The target is the bacterial nucleoid-associated protein A2Z29_03140.

Target sequence: MNKHMLQQAQRLQAQLLKAQEELANLTVEASSGGGAVTVNMNGQQQIVSVKISPEVVNPQDVEMLEDMVLTAVREAQVKAQEAAAKKMGGLTGGLKIPGLM

Starting binder sequence: SERETRRLFRRLTRKVRRYARRYPDDPEIQGIVSIFRFVARSAREAMRRGFGALTRTLVAALAELIALIEGVIRSQ

Co-folded model of the target and the binder:
Amino acid sequence: MNKHMLQQAQRLQAQLLKAQEELANLTVEASSGGGAVTVNMNGQQQIVSVKISPEVVNPQDVEMLEDMVLTAVREAQVKAQEAAAKKMGGLTGGLKIPGLM
Amino acid sequence: SERETRRLFRRLTRKVRRYARRYPDDPEIQGIVSIFRFVARSAREAMRRGFGALTRTLVAALAELIALIEGVIRSQ
Repeated sequence: MNKHMLQQAQRLQAQLLKAQEELANLTVEASSGGGAVTVNMNGQQQIVSVKISPEVVNPQDVEMLEDMVLTAVREAQVKAQEAAAKKMGGLTGGLKIPGLM
Repeated sequence: SERETRRLFRRLTRKVRRYARRYPDDPEIQGIVSIFRFVARSAREAMRRGFGALTRTLVAALAELIALIEGVIRSQ
């Protein structure tokens, strides 16, 4: 094993960059209004898609649709954070520094 | 908590500044300081976005980088 601390720091940096890339490929889904609005979000908390059922599109009650979208986005954010925590938690627990600390 | 994580981030940032000043000619320490600054930039961005899970992991990584610097110091 290499005992240079700089090399260990470089490996940690590479692991973090790879983990951040993997989060972008991780997707979660949340719905509101009984499935009327569905949001897909990745592990970087970027919205990937929004699907709205035509049945809930009512020009006379736009506020209801806005509420459904907001709810679905908020739930997707919670799910994305939970999924990211699982992924990153494995990385954090796997960060080993030989007992030189 | 998010508050505890921000507190730790600030403490680690102060530490790295002190180590960088105290060991200006140590190439191993300065190399790790450079990596710390890169990761700290990512942590600030994650904090700005409210990305709690990523923030916690990046701040934990900053703590590990400080421990590596301290390991170099102890080997001297």

All structures and effects on binding described here are computational predictions, not laboratory measurements.

## Variant 1

Problem: How do T57I and A61G, both in helix 3, affect the starting binder?

Solution: The pair is predicted to be tolerated, without improvement, and is not kept. Ile57 retains threonine's contact with target Met88 and adds Thr92, while Gly61 lacks the methyl group that meets target Leu12 and Leu16. The gain and loss may offset each other.

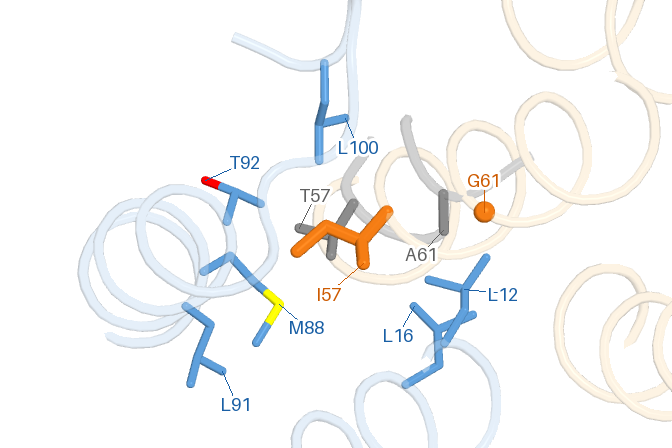
T57I and A61G near target Leu12, Leu16, Met88 and Thr92, with old side chains gray, new ones orange and target residues blue. Dashes in these pictures mark polar contacts in a single prediction; some don't hold up in repeat predictions, and the text doesn't count them.

## Variant 2

Problem: What happens when A61G accompanies I32A in helix 2 and F51M in the following loop?

Solution: The ranking hardly moves, so the starting binder remains the parent sequence. Ala32 keeps target Met5 but loses Leu6 and Ala9, Met51 retains only target Gln44, and Gly61 again contributes little. A new contact between binder Leu54 and target Leu23 may compensate.

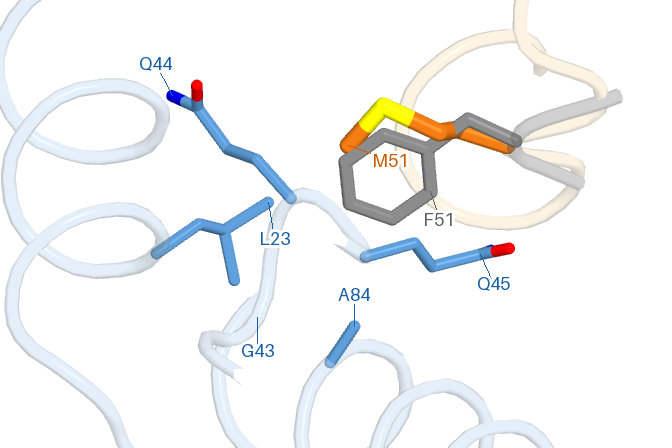
F51M beside target Gly43, Gln44, Gln45 and Ala84.

## Variant 3

Problem: How does the binder fare with G31L, F51N and L68V?

Solution: It ranks far lower and is set aside. In the parent sequence, Gly31 grazes target Leu6, Phe51 covers the target's Gln44 loop, and Leu68 lies against target Met5, Gln8 and Ala9. The variant cannot be placed reliably, so no single substitution can be blamed.

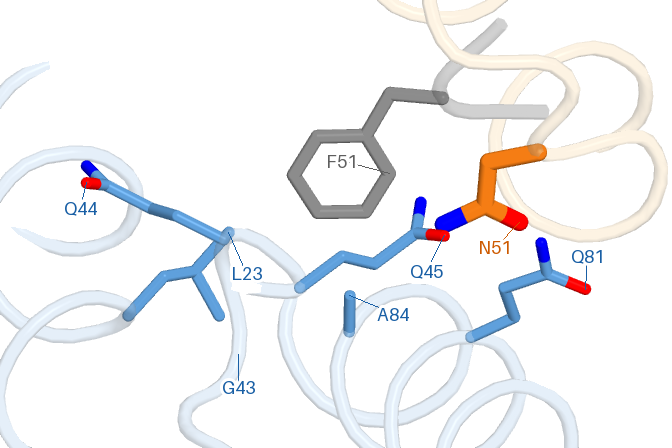
F51N with target Gln44, Gln45 and Ala84.

## Variant 4

Problem: What is the effect of F38S in helix 2 with E64T in helix 3?

Solution: The pair is predicted to be advantageous and enters the parent sequence. Ser38 gives up phenylalanine's contact with target Leu17 and only skims Gln13. Thr64, however, settles against target Leu12 and Ile97, which glutamate scarcely reaches. An uncharged, methyl-bearing side chain plausibly suits that nonpolar patch, although neither substitution is tested alone.

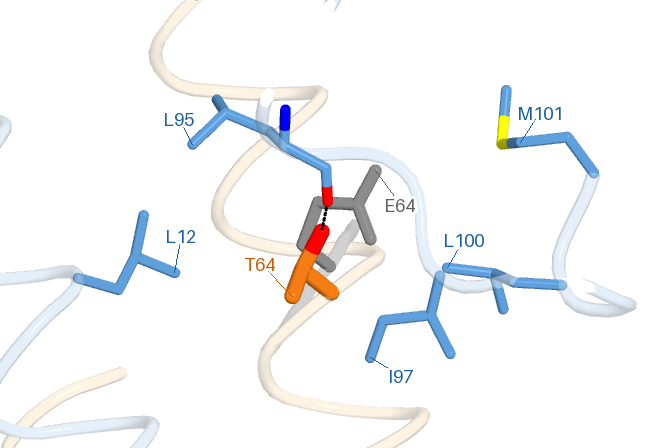
E64T among target Leu12, Leu95 and Ile97.

## Variant 5

Problem: Where does a variant adding R48E, F51I and L65V rank?

Solution: It ranks higher and becomes the parent sequence. Position 48 has no stable target partner either way, Ile51 keeps only target Gln44, and Val65 withdraws from target Ala9 and largely from Leu12. Meanwhile, binder Ala53 gains target Met88 and binder Leu54 gains target Leu23. Smaller side chains may let the start of helix 3 sit closer.

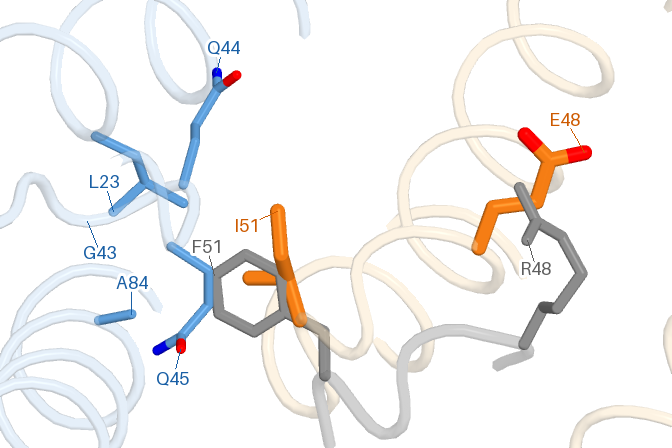
F51I and R48E with target Leu23, Gln44 and Ala84.

## Variant 6

Problem: What follows from I51K in the loop and A61Y in helix 3?

Solution: The combination is computed to be strongly unfavorable and is dropped. Lys51 trades target Gln44 for Gln45. Tyr61 keeps target Leu12 and hydrogen-bonds to the Ala9 backbone, but loses Leu16. The binder shifts, breaking the hydrogen bond from its Arg49 to target Gln44, which suggests that the ring is too bulky for alanine's place.

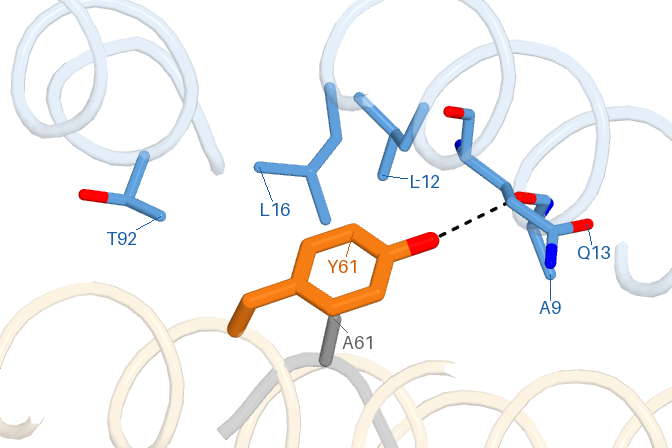
A61Y beside target Ala9, Leu12 and Leu16.

## Variant 7

Problem: How do V39T in helix 2 and I51D in the loop change the prediction?

Solution: By the model, this variant is less likely to bind, and the parent sequence stands. Thr39 nearly loses valine's contact with target Leu16, while Asp51 leaves target Gln44 and only brushes Gln45 and Ala84. Hydrogen bonds to target Gln13 and Gln44 also disappear. Added polarity at either position may be responsible.

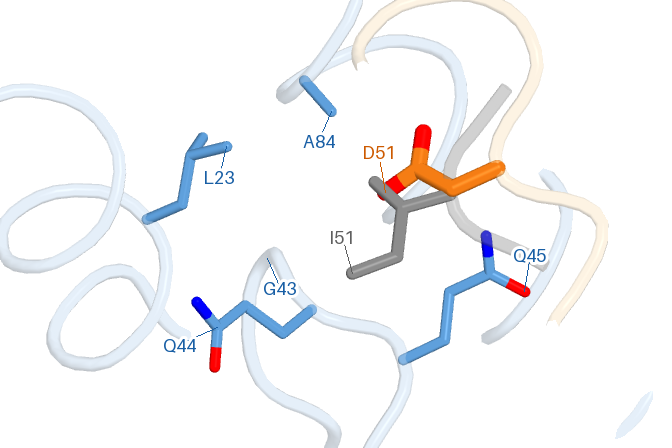
I51D near target Gln44, Gln45 and Ala84.

## Variant 8

Problem: What do L68N and S75T, late in helix 3, do?

Solution: They are predicted to be tolerated but are not carried forward. Asn68 loses leucine's contacts with target Gln8 and Ala9, yet stays against Met5 and hydrogen-bonds to its backbone, perhaps an even exchange. Position 75 remains at the fringe of target Asn2.

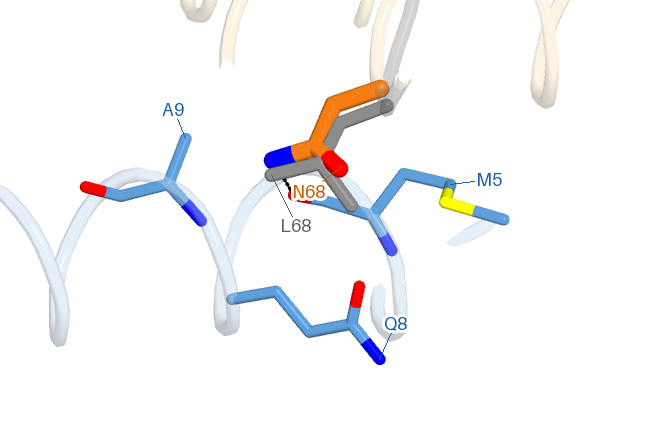
L68N facing target Met5, Gln8 and Ala9.

## Variant 9

Problem: How does a variant with I35E, R49L and V72I compare with the parent sequence?

Solution: It ranks much lower and is discarded. Beforehand, Ile35 rests on target Ala9, Gln10 and Gln13, Arg49 hydrogen-bonds to target Gln44, and Val72 meets target Met5. Afterward, no dependable arrangement emerges. Burying a charge at 35 and removing the hydrogen-bond donor at 49 are both plausible causes.

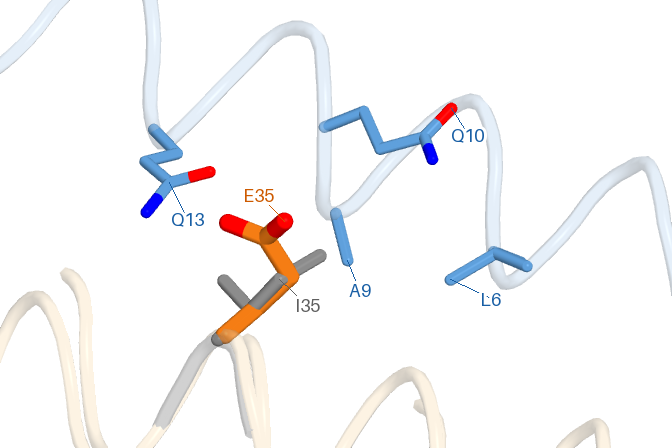
I35E, overlaid on the parent sequence's pose, near target Ala9, Gln10 and Gln13.

## Variant 10

Problem: What comes of I51A and A53P, where the loop joins helix 3?

Solution: Together they are computed to be favorable, and both join the parent sequence. Ala51 touches target Gln45 instead of Gln44. Pro53 keeps target Ala85 and exchanges Met88 for Gln81 and Ala84, while binder Arg49 adds a hydrogen bond to the target's Gln44 backbone. Proline often fits a helix's first turn and may steady this junction, though the credit belongs to the pair.

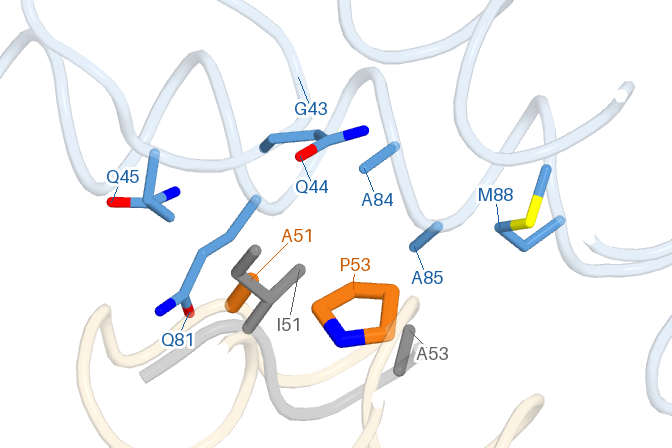
A53P and I51A with target Gln44, Gln45, Gln81, Ala84 and Ala85.

## Variant 11

Problem: I32A, L58I and L68I all keep their positions nonpolar. How do they fare?

Solution: They are predicted to be severely damaging and are not adopted. Ala32 loses target Met5 and Ala9 and hardly reaches Leu6, whereas both isoleucines keep the leucines' partners. Binder Thr57 also loses target Leu91 and Thr92. Since I32A is tolerated in variant 2, its lost contacts are an incomplete explanation; isoleucine's branching near the backbone may also disturb helix 3.

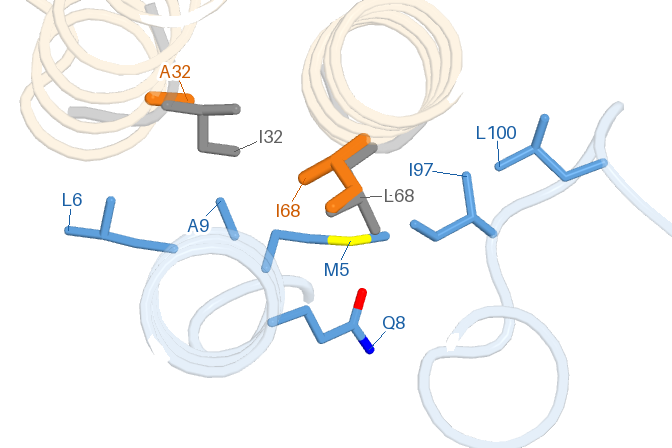
L68I and I32A around target Met5, Leu6, Gln8 and Ala9.

## Variant 12

Problem: What results from E28D in helix 2 and A51E in the loop?

Solution: The variant ranks lower, leaving the parent sequence unchanged. Glu28 hydrogen-bonds to the backbone of target Met5 and Leu6, near a helix start where negative charge is generally welcome. Asp28, apparently too short, contacts only target Asn2. Glu51 moves from target Gln45 to Gln44, and binder Arg49 loses its hydrogen bonds there. Either loss could matter.

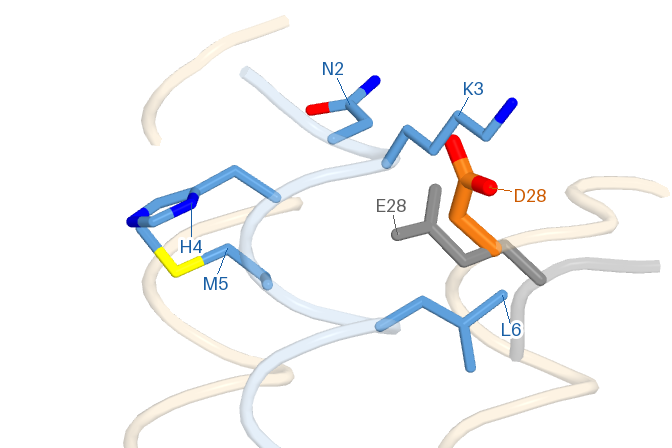
E28D beside target Asn2, Lys3, Met5 and Leu6.

## Variant 13

Problem: What does the model make of S42Q, L54H and L68V?

Solution: It finds this variant far less likely to bind, so none is kept. In the parent sequence, Ser42 hydrogen-bonds to target Gln20, Leu54 nestles among target Gln20, Leu23 and Gln44, and Leu68 meets the target's first helix. The new geometry is too uncertain to interpret, but crowding around Gln20 or valine's poor fit in a helix could contribute.

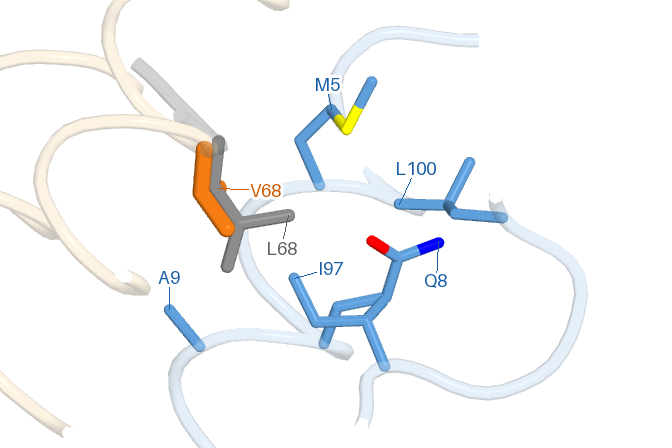
L68V with target Met5, Gln8 and Ala9.

## Variant 14

Problem: How does the binder respond to T57V, A61G and L68Q along helix 3?

Solution: It ranks about level with the parent sequence, which is retained. Val57 keeps target Met88 but loses Leu91 and the hydrogen bond to Thr92, and Gly61 recedes from target Leu12 and Leu16. Gln68 preserves leucine's partners, suggesting that shape matters more than polarity there.

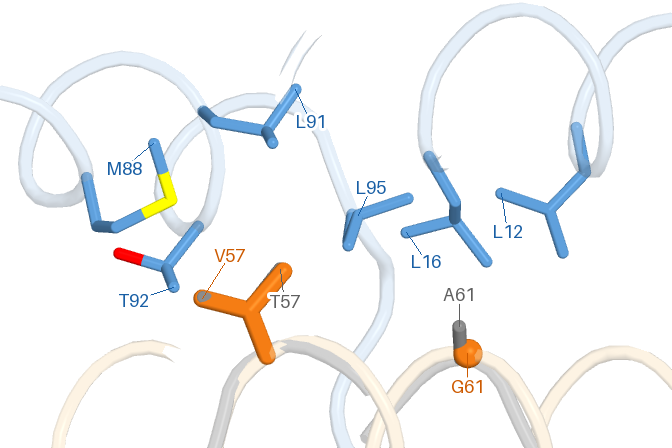
T57V and A61G near target Leu12, Leu16, Met88 and Thr92.

## Variant 15

Problem: What is predicted for G50N, P53N and A61V?

Solution: The set is computed to be highly unfavorable and is rejected. Asn50 loses glycine's backbone hydrogen bond to target Gln81, Asn53 holds only target Ala85, and Val61 keeps target Leu12 without Leu16. Binder Leu54 also leaves target Leu23 and Gln44. A reshaped loop or extra bulk at 61 may unseat helix 3.

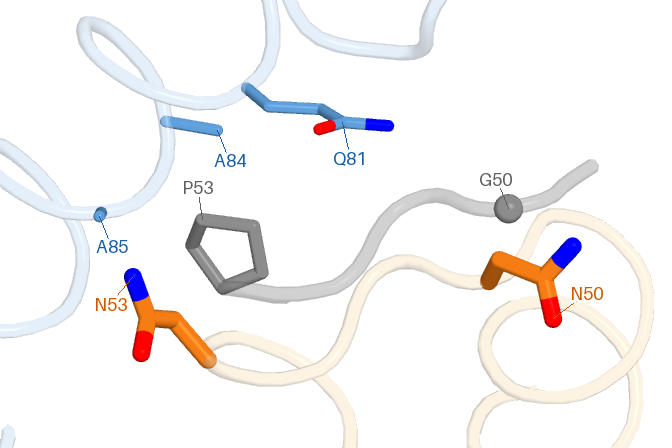
P53N and G50N beside target Gln81, Ala84 and Ala85.

## Variant 16

Problem: What happens when G52S is paired with A61G in helix 3?

Solution: The pair is predicted to be tolerated, and the parent sequence stays. Ser52 makes glancing contact with target Gln81, where glycine has no steady partner. Gly61 loosens against target Leu12 and Leu16, and binder Thr57 loses target Leu91 and Thr92. Binder Leu58 gains target Gln20, possibly balancing these losses.

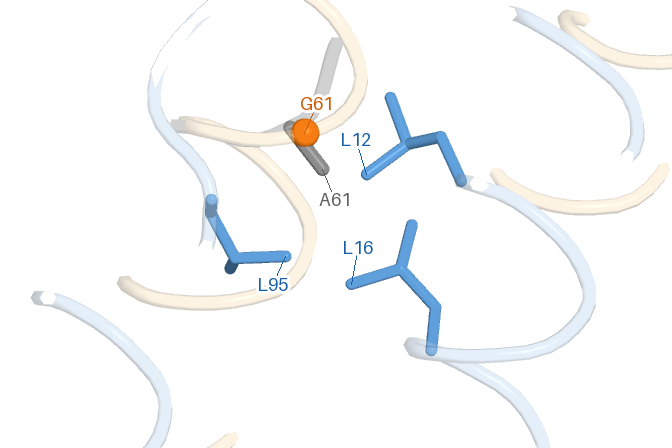
A61G with target Leu12, Leu16 and Leu95.

## What the predictions favor

Variant 10 is the best design overall and ranks far higher than the start, carrying F38S, R48E, F51A, A53P, E64T and L65V.

Final binder sequence: SERETRRLFRRLTRKVRRYARRYPDDPEIQGIVSIFRSVARSAREAMERGAGPLTRTLVAALATVIALIEGVIRSQ

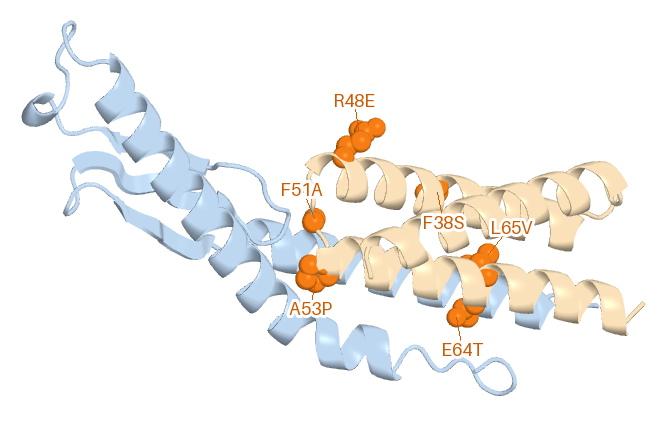
The final complex, with the target pale blue, the binder pale orange and side chains that differ from the start as orange spheres.

The predictions favor a mostly nonpolar face along the target's first helix, from Met5 to Leu16, supplied by binder Ile32, Ile35, Val39, Leu58, Ala61, Thr64, Leu68 and Val72. Nearer the binder's loop, its Pro53, Leu54 and Thr57 cover target Ala85, Leu23 and Met88, respectively. Hydrogen bonds frame this surface: binder Glu28 reaches the target's Met5 and Leu6 backbone, while Ser38, Ser42, Arg49 and the Gly50 backbone engage target Gln13, Gln20, Gln44 and Gln81, in that order.

Because substitutions always come in groups, preferences at single positions are inferences. The model favors alanine or glycine at 61 and a nonpolar residue at 51, ideally alanine alongside Pro53. It accepts valine or isoleucine at 57, and asparagine or glutamine at 68. Lower-ranking variants argue against larger residues at 61, polar or charged residues at 51, and valine or isoleucine at 68, and more tentatively against shortening Glu28, placing a charge at 35 or disrupting Arg49's hydrogen bonds.